The target is the blue-light-activated protein of Dyella sp. AD56.

Target sequence: MNTPGDVVGGSPGQRLTALVVYDDEEVMTAFCDMLEYLGFATFAVNGAEAALNVLSSDQRFDLILTDVRMPGAMGGAALPAAVRQLRPEMMMVVVTGHDSGSLAHLPPDTAKLSKPFMIADLETQIAKLRASSG

Starting nanobody, numbered sequentially rather than by an antibody scheme: QVQLQESGGGLVQSGGSLRLSCAASRNSSNLNVMGWYRQAPGNQRELVASIYGGRLTIYVDSVKGRFTISRDIAENTVYLQMNSLNPEDTAVYYCKGSRVRRRRIYDYWGKGTQVTVSS

Predicted complex (target, then binder):
């Protein structure tokens, strides 16, 4: 029994919706839990192609949370750049490990979080993105 | 319910060109993405090019500048213009269409068309 747009916990009405893109199911679940705690409805996919497919549909998303080092068929095309082309106003958070140098090609309005991070760190980055959205 | 039919494959000399077409059944105008994949003998099927939402085209590096994907939404057809072909492009080329409905992704594949590039 699916109820579109009203997936998570006790809050009627419009919720912000987040797309979570990870190839590790355990990590994906943890990030979905964090975003749900922060009040987002979540939709999770496990690859860059699946993410772009969903983003090319009419489904609404306010935020994407992704790790750009996922293996995939996209080769040199980075998911964040493609996301910006499909959804120019979507908030974007990229989770990184230790190598910040590989992020030189991210769109300028992309928030970065280094692992490990706390829910409060994620919340802070989302707040910054909302304040700077024009 | 979605049926994809490829055409335009064949034998061509190195340096030549081919144009592949893939027609989707008439009631399939709501495909979110269409694309082309290929499979050479002994290899896994690989992405060649995709067109997302009518705005974003993605190409694998080995075909950039030589291949062009385009879509005619009125005819429910996706095309792959292949220029400057070389023997490494020899493969069966498959059309793929995808639809998102009720938070599910549905993939549809054509039967494939052989492209053979002789030296």

Every structure and every effect on binding described here comes from computation, not from experiment.

The first candidate changes two residues in the binder's CDR2: tyrosine 52 to isoleucine and leucine 56 to glutamine. Tyr52 lies against the target's Leu52, Asn53 and Ser56, and Leu56 against its Ala82 and Leu86. After these changes, how well does this binder bind?

Result: Probably far less well than before. No reliable bound structure emerges. Losing the aromatic ring may matter, but the two effects cannot be separated.

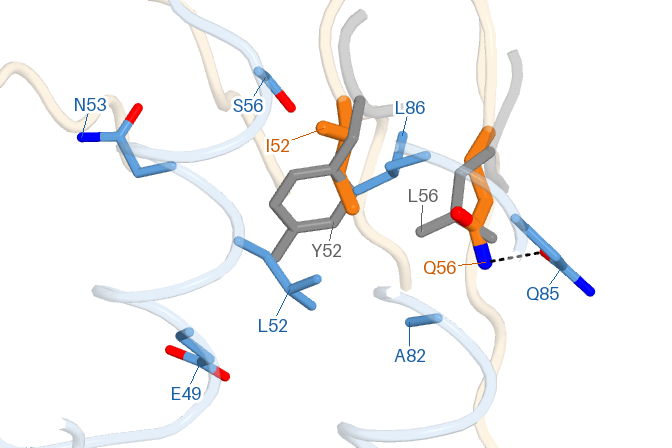
Tyrosine 52 to isoleucine and leucine 56 to glutamine near target Leu52, Asn53, Ala82 and Leu86, with old side chains gray, new ones orange and target residues blue. In every panel, a dashed line is a polar contact in that particular model; only those that persist from model to model count as bonds in the text.

Next come leucine 56 to tyrosine and, in CDR3, isoleucine 105 to leucine. Leu56 meets the target's Ala82 and Leu86, while Ile105 rests on its Ala50 and Val54. Is this candidate expected to retain less affinity than the starting design?

Result: Yes, far less, and its placement is uncertain. Both sites stay largely hydrophobic, so added bulk or altered branching may be responsible.

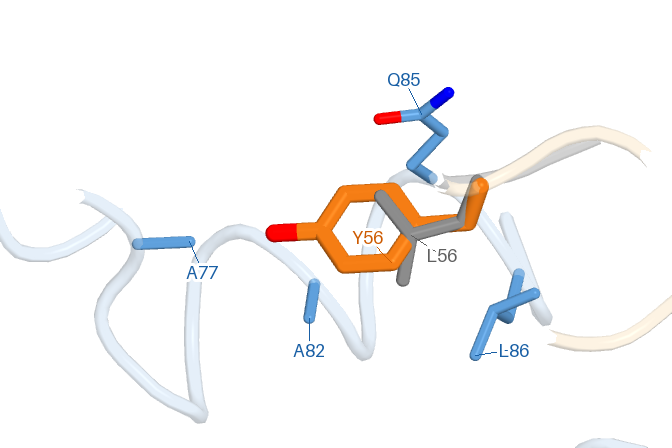
Leucine 56 to tyrosine beside target Ala77, Ala82, Gln85 and Leu86.

Now take arginine 55 to lysine and leucine 56 to methionine, both in CDR2. Arg55 grazes the target's Leu86, which Leu56 contacts along with Ala82. Is this candidate predicted to be the better binder?

Result: No, it is predicted to be worse. Although charge and hydrophobicity are preserved, there is no dependable model of the complex, and so no contacts to explain the loss.

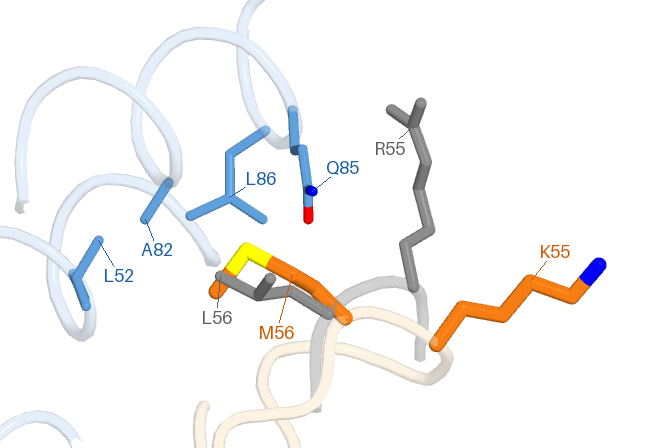
Arginine 55 to lysine and leucine 56 to methionine near target Ala82, Gln85 and Leu86.

Consider tyrosine 52 to tryptophan alone, where the binder meets the target's Leu52, Asn53 and Ser56. How well does this candidate bind?

Result: Probably less well than before. It cannot be placed with confidence. The double ring may be too large to lie against this helix.

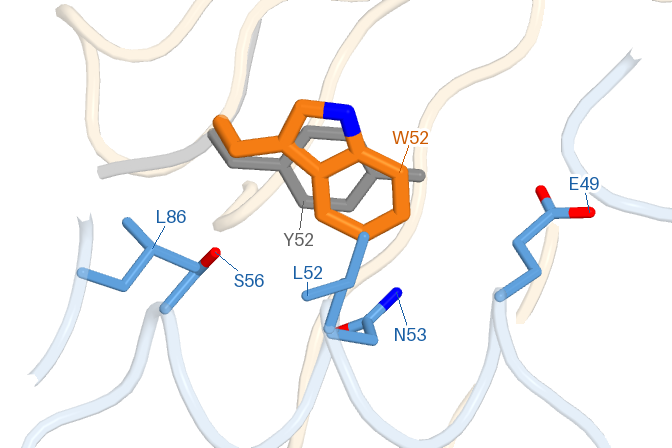
Tyrosine 52 to tryptophan beside target Glu49, Leu52, Asn53 and Ser56.

The binder's Ile105 covers the target's Ala50 and Val54. With isoleucine 105 to glutamine, is the candidate expected to retain less affinity than the starting design?

Result: Yes, far less, with no trustworthy bound arrangement. In these surroundings, the amide may not find hydrogen bonds that repay the lost hydrophobic contact.

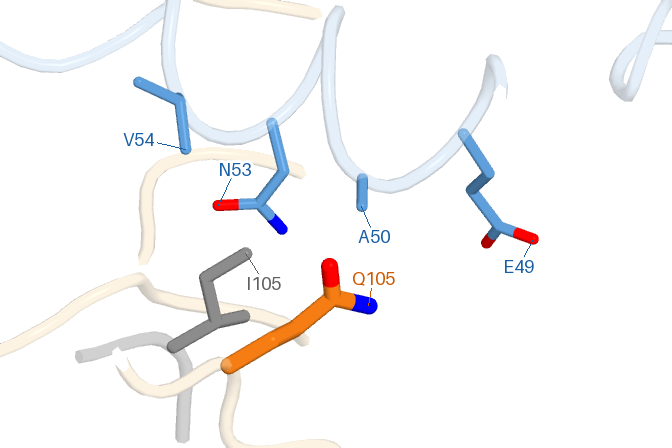
Isoleucine 105 to glutamine near target Ala50, Asn53 and Val54.

Leucine 56 to glycine removes the binder side chain that touches the target's Ala82 and Leu86. Is this candidate predicted to be the better binder?

Result: No, it is predicted to be comparable, and the starting design stays. Gly56 only brushes the target's Gln85. The binder's Tyr52 leaves target Asn53, reaches Ala82 and hydrogen-bonds to Gln85, while the binder's Val33 meets target Leu52. This rearrangement may compensate, which suggests that the leucine is not essential.

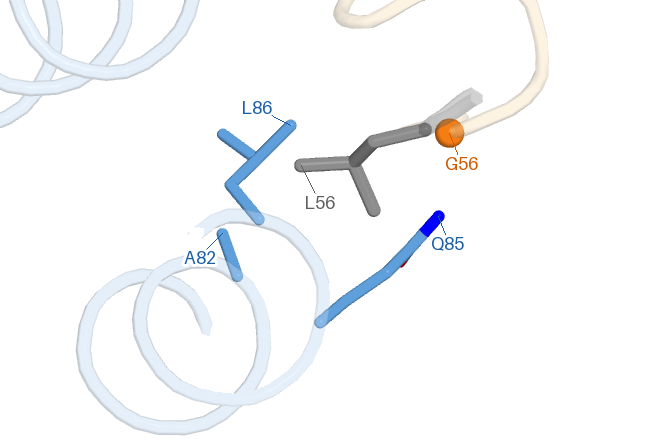
Leucine 56 to glycine beside target Ala82, Gln85 and Leu86.

In CDR3, take serine 98 to phenylalanine and valine 100 to tyrosine. Ser98 hydrogen-bonds to the target's Asn53, and Val100 sits against its Asn53, Val54 and Ser57. After both changes, how well does this binder bind?

Result: Probably far less well than before. The complex cannot be modelled reliably. Phenylalanine cannot make the serine's hydrogen bond, and either ring could crowd the helix.

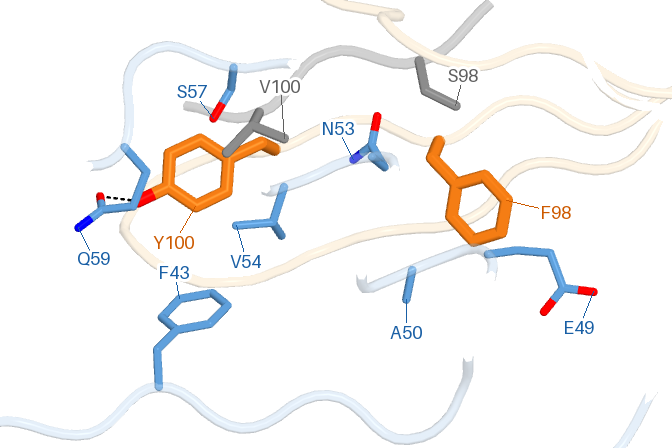
Serine 98 to phenylalanine and valine 100 to tyrosine near target Asn53, Val54 and Ser57.

Gly53 in the binder's CDR2 makes only glancing contact with the target's Ser56. With glycine 53 to arginine, is the candidate expected to retain less affinity than the starting design?

Result: No, it retains about the same and is not kept. Arg53 lies against target Ser56 and forms a salt bridge with Asp58, and the binder's Asn32 gains a hydrogen bond to target Asn53. The cost of ordering and desolvating a long, charged side chain may cancel these gains.

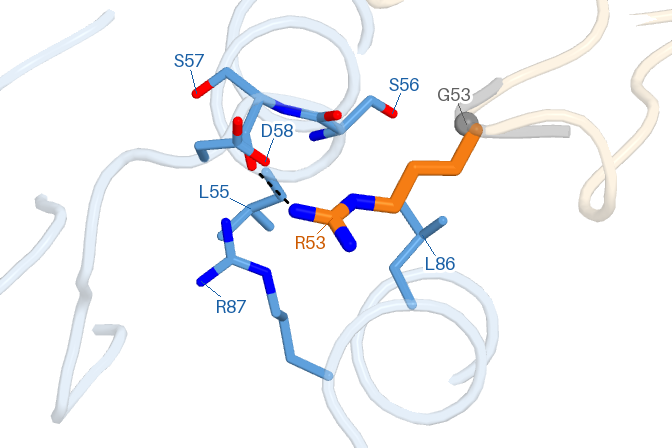
Glycine 53 to arginine near target Ser56, Ser57 and Asp58.

At that same position by the target's Ser56, try glycine 53 to alanine. Is this candidate predicted to be the better binder?

Result: Yes, it is predicted to be better, and it becomes the best design so far. Ala53 settles against target Ser56, and the binder's Arg55 hydrogen-bonds to the backbone of target Leu86, though its Val100 loses contact with target Asn53. A methyl group plausibly fills a small gap and steadies the loop at little cost.

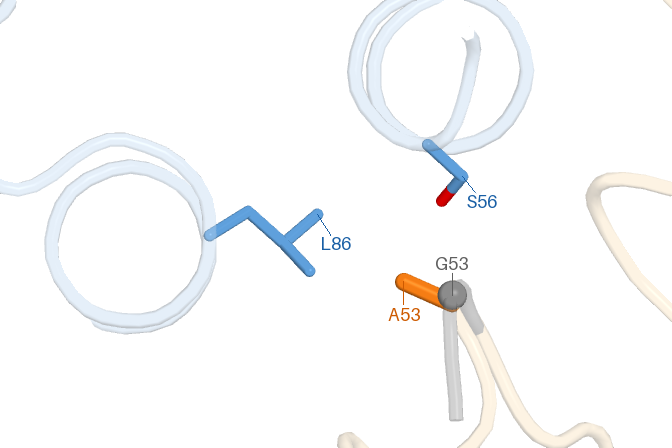
Glycine 53 to alanine near target Ser56 and Leu86.

With Ala53 carried forward, the next changes are isoleucine 58 to alanine in CDR2 and isoleucine 105 to threonine. Ile58 touches the target's Met74, and Ile105 now touches its Ala50, Asn53 and Val54. How well does this candidate bind?

Result: Probably far less well than the best design so far. No convincing complex is found. Both changes shorten a side chain, and either could leave a gap.

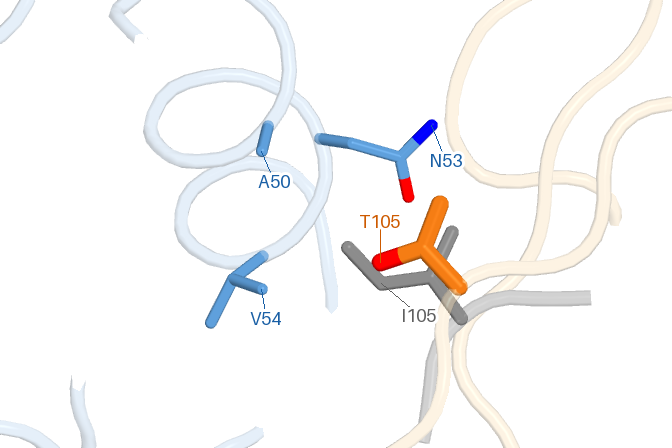
Isoleucine 105 to threonine beside target Ala50, Asn53 and Val54.

Isoleucine 105 to glutamine returns, now in the Ala53 design, replacing the side chain that meets the target's Ala50, Asn53 and Val54. Is this candidate expected to retain less affinity than the best design so far?

Result: Yes, far less, and again its placement is unreliable. Ala53, in another loop, apparently does not supply the surroundings a glutamine would need.

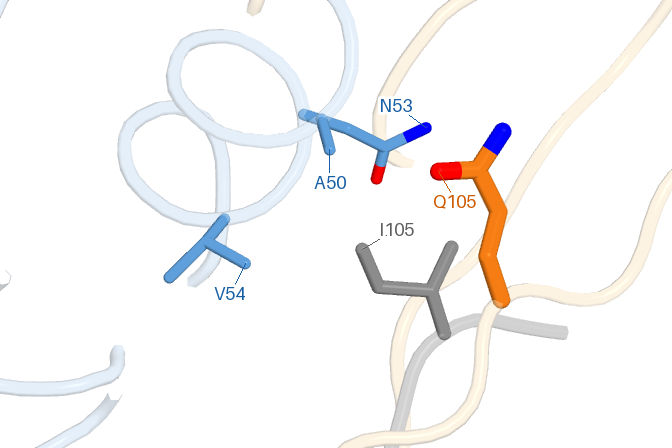
Isoleucine 105 to glutamine in the Ala53 design, beside target Ala50, Asn53 and Val54.

In CDR1, the binder's Asn32 lies against the target's Ser56 and Ser57. Is asparagine 32 to serine predicted to give the better binder?

Result: No, the two are predicted to be comparable, and Asn32 stays. Ser32 keeps those contacts and adds a hydrogen bond to target Asn53. Either small polar residue seems to suit this polar patch.

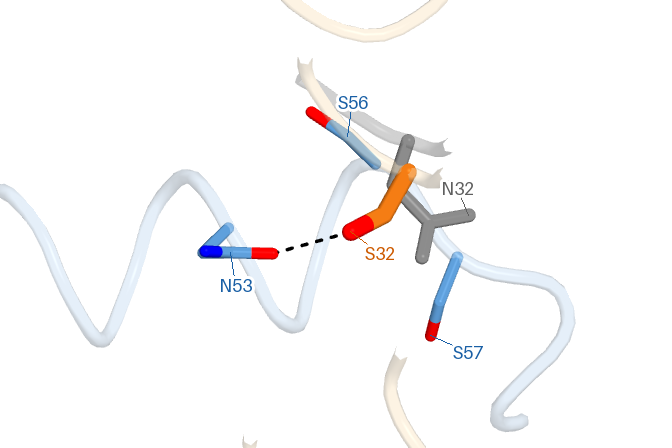
Asparagine 32 to serine near target Asn53, Ser56 and Ser57.

Now pair valine 33 to threonine, in CDR1, with tyrosine 52 to phenylalanine. Val33 touches the target's Asn53, and Tyr52 its Leu52 and Asn53. After these changes, how well does this binder bind?

Result: Probably better than before, and both changes are carried forward. Thr33 hydrogen-bonds to target Asn53, Phe52 keeps the ring's contacts and adds target Glu49, and the binder's Val100 regains target Asn53. Threonine offers a hydroxyl in a valine-like shape, and phenylalanine removes one that may be costly to bury. Either or both could account for the gain.

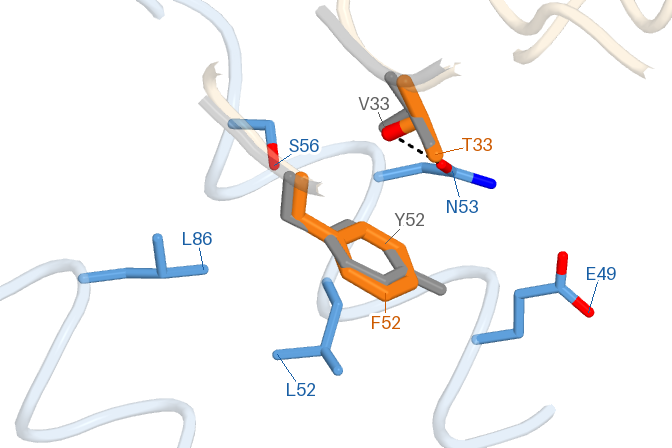
Valine 33 to threonine and tyrosine 52 to phenylalanine near target Glu49, Leu52 and Asn53.

Arg102 in the binder's CDR3 just skims the target's Gln59. With arginine 102 to histidine, is the candidate expected to retain less affinity than the best design so far?

Result: No, it retains about the same and is set aside. His102 makes no lasting contact, while the binder's framework Leu47 picks up target Ala73. Position 102 probably contributes little.

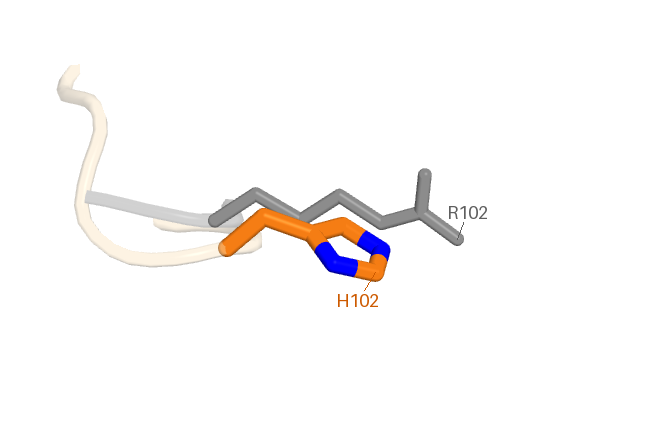
Arginine 102 to histidine, with no target residue near enough to be drawn.

The next candidate combines arginine 55 to alanine with valine 100 to isoleucine. Arg55 now lightly touches the target's Gln85 and Leu86, and Val100 meets its Asn53, Val54 and Ser57. Is this predicted to be the better binder?

Result: No, it is predicted to be far worse. Ala55 has no stable contact, while Ile100 keeps the valine's partners. The binder's Asn32 loses target Ser56, and its Ser50 gains a hydrogen bond to target Glu49. These modest shifts do not explain so large a drop, nor show which change causes it.

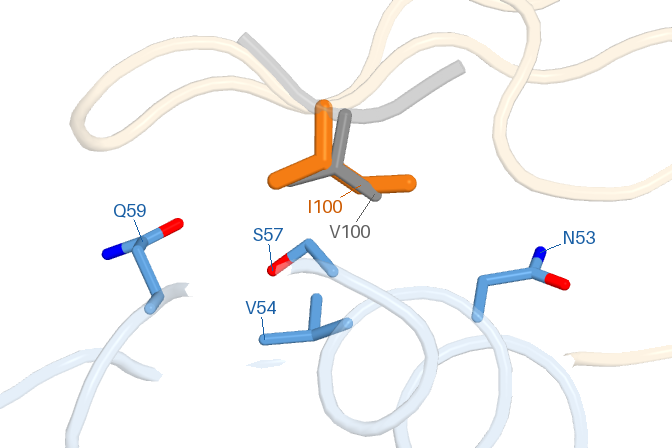
Valine 100 to isoleucine beside target Asn53, Val54 and Ser57.

Take serine 98 to asparagine together with isoleucine 105 to glutamine. Ser98 is now only marginally in contact with the target's Asn53, and Ile105 rests on its Ala50, Asn53 and Val54. How well does this candidate bind?

Result: Probably better than before, making it the best design so far. Asn98 lies against target Asn53. Gln105 maintains contact with target Ala50 and Val54 and hydrogen-bonds to Asn53 and the Ala50 backbone, while the binder's Phe52 loses target Glu49. Glutamine scarcely seemed viable here before, so its surroundings appear decisive. Asn98 may help position it, but Thr33 and Phe52 are also new since it was last tried.

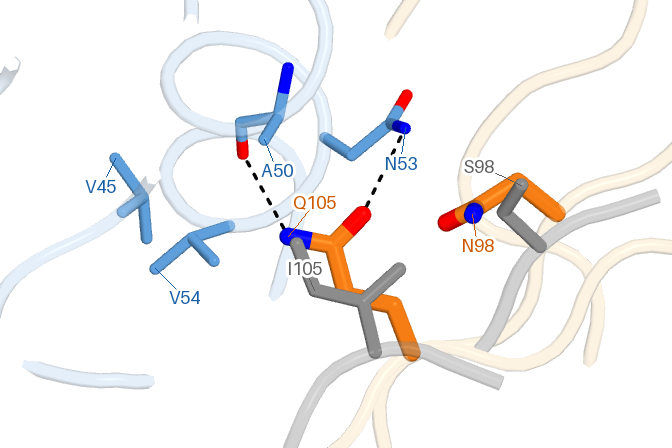
Serine 98 to asparagine and isoleucine 105 to glutamine near target Ala50, Asn53 and Val54.

With Asn98 and Gln105 retained, consider asparagine 32 to leucine and, in CDR3, arginine 103 to glycine. Asn32 contacts the target's Ser56 and Ser57. Arg103 lies along its Phe43 and Gln59, hydrogen-bonding to the latter. Is this candidate expected to retain less affinity than the best design so far?

Result: Yes, far less, and no credible bound structure emerges. Leucine may suit the serines poorly, and glycine gives up the arginine's contacts and may loosen the loop. Either could be responsible.

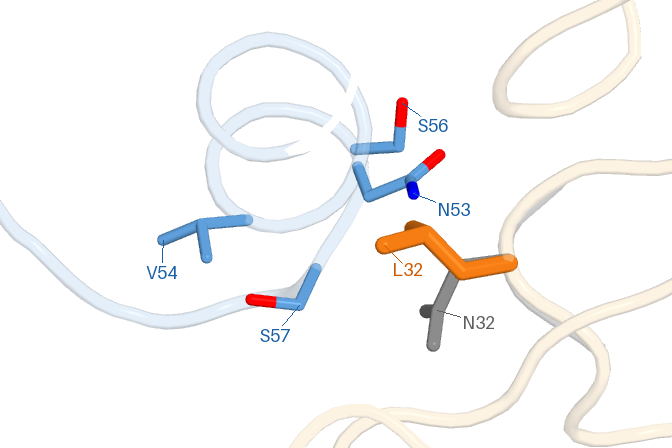
Asparagine 32 to leucine, laid onto the earlier design's pose, near target Asn53, Ser56 and Ser57.

The best design overall carries valine 33 to threonine, tyrosine 52 to phenylalanine, glycine 53 to alanine, serine 98 to asparagine and isoleucine 105 to glutamine. It is predicted to bind far better than the starting nanobody, with moderate confidence in the modelled interface.

Final sequence: QVQLQESGGGLVQSGGSLRLSCAASRNSSNLNTMGWYRQAPGNQRELVASIFAGRLTIYVDSVKGRFTISRDIAENTVYLQMNSLNPEDTAVYYCKGNRVRRRRQYDYWGKGTQVTVSS

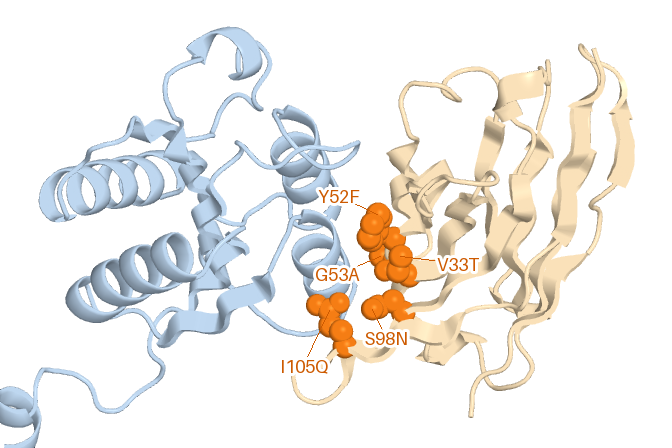
The final complex, with the target pale blue, the binder pale orange and side chains that differ from the start as orange spheres.

So what does this target want? The predictions favor a close fit to the helix running from its Glu49 to Ser56, with polar partners around its Asn53. The binder's Thr33 and Gln105 hydrogen-bond to that asparagine, with Asn98 and a compact Val100 alongside. Gln105 is favored only in this company; without it, isoleucine is the safer choice.

The predictions also favor phenylalanine at binder position 52, against target Leu52 and Met74, alanine at 53 and a small polar residue at 32. In the final model, the binder's Ile58 covers target Met74, its Arg55 hydrogen-bonds to the backbone of target Leu86, and its Arg103 meets target Phe43 and Gln59. Target Glu49 takes a hydrogen bond from the binder's Tyr37 and a salt bridge from its Lys96. None of these supporting residues is tested alone. Binder position 56 tolerates glycine, and 102 tolerates histidine.

The predictions disfavor tryptophan at binder position 52, large rings at 98 and 100 together, and shortening 58 and 105 together. They also caution against assuming that an added hydrogen bond or salt bridge will help, since its value appears to depend on the residues around it.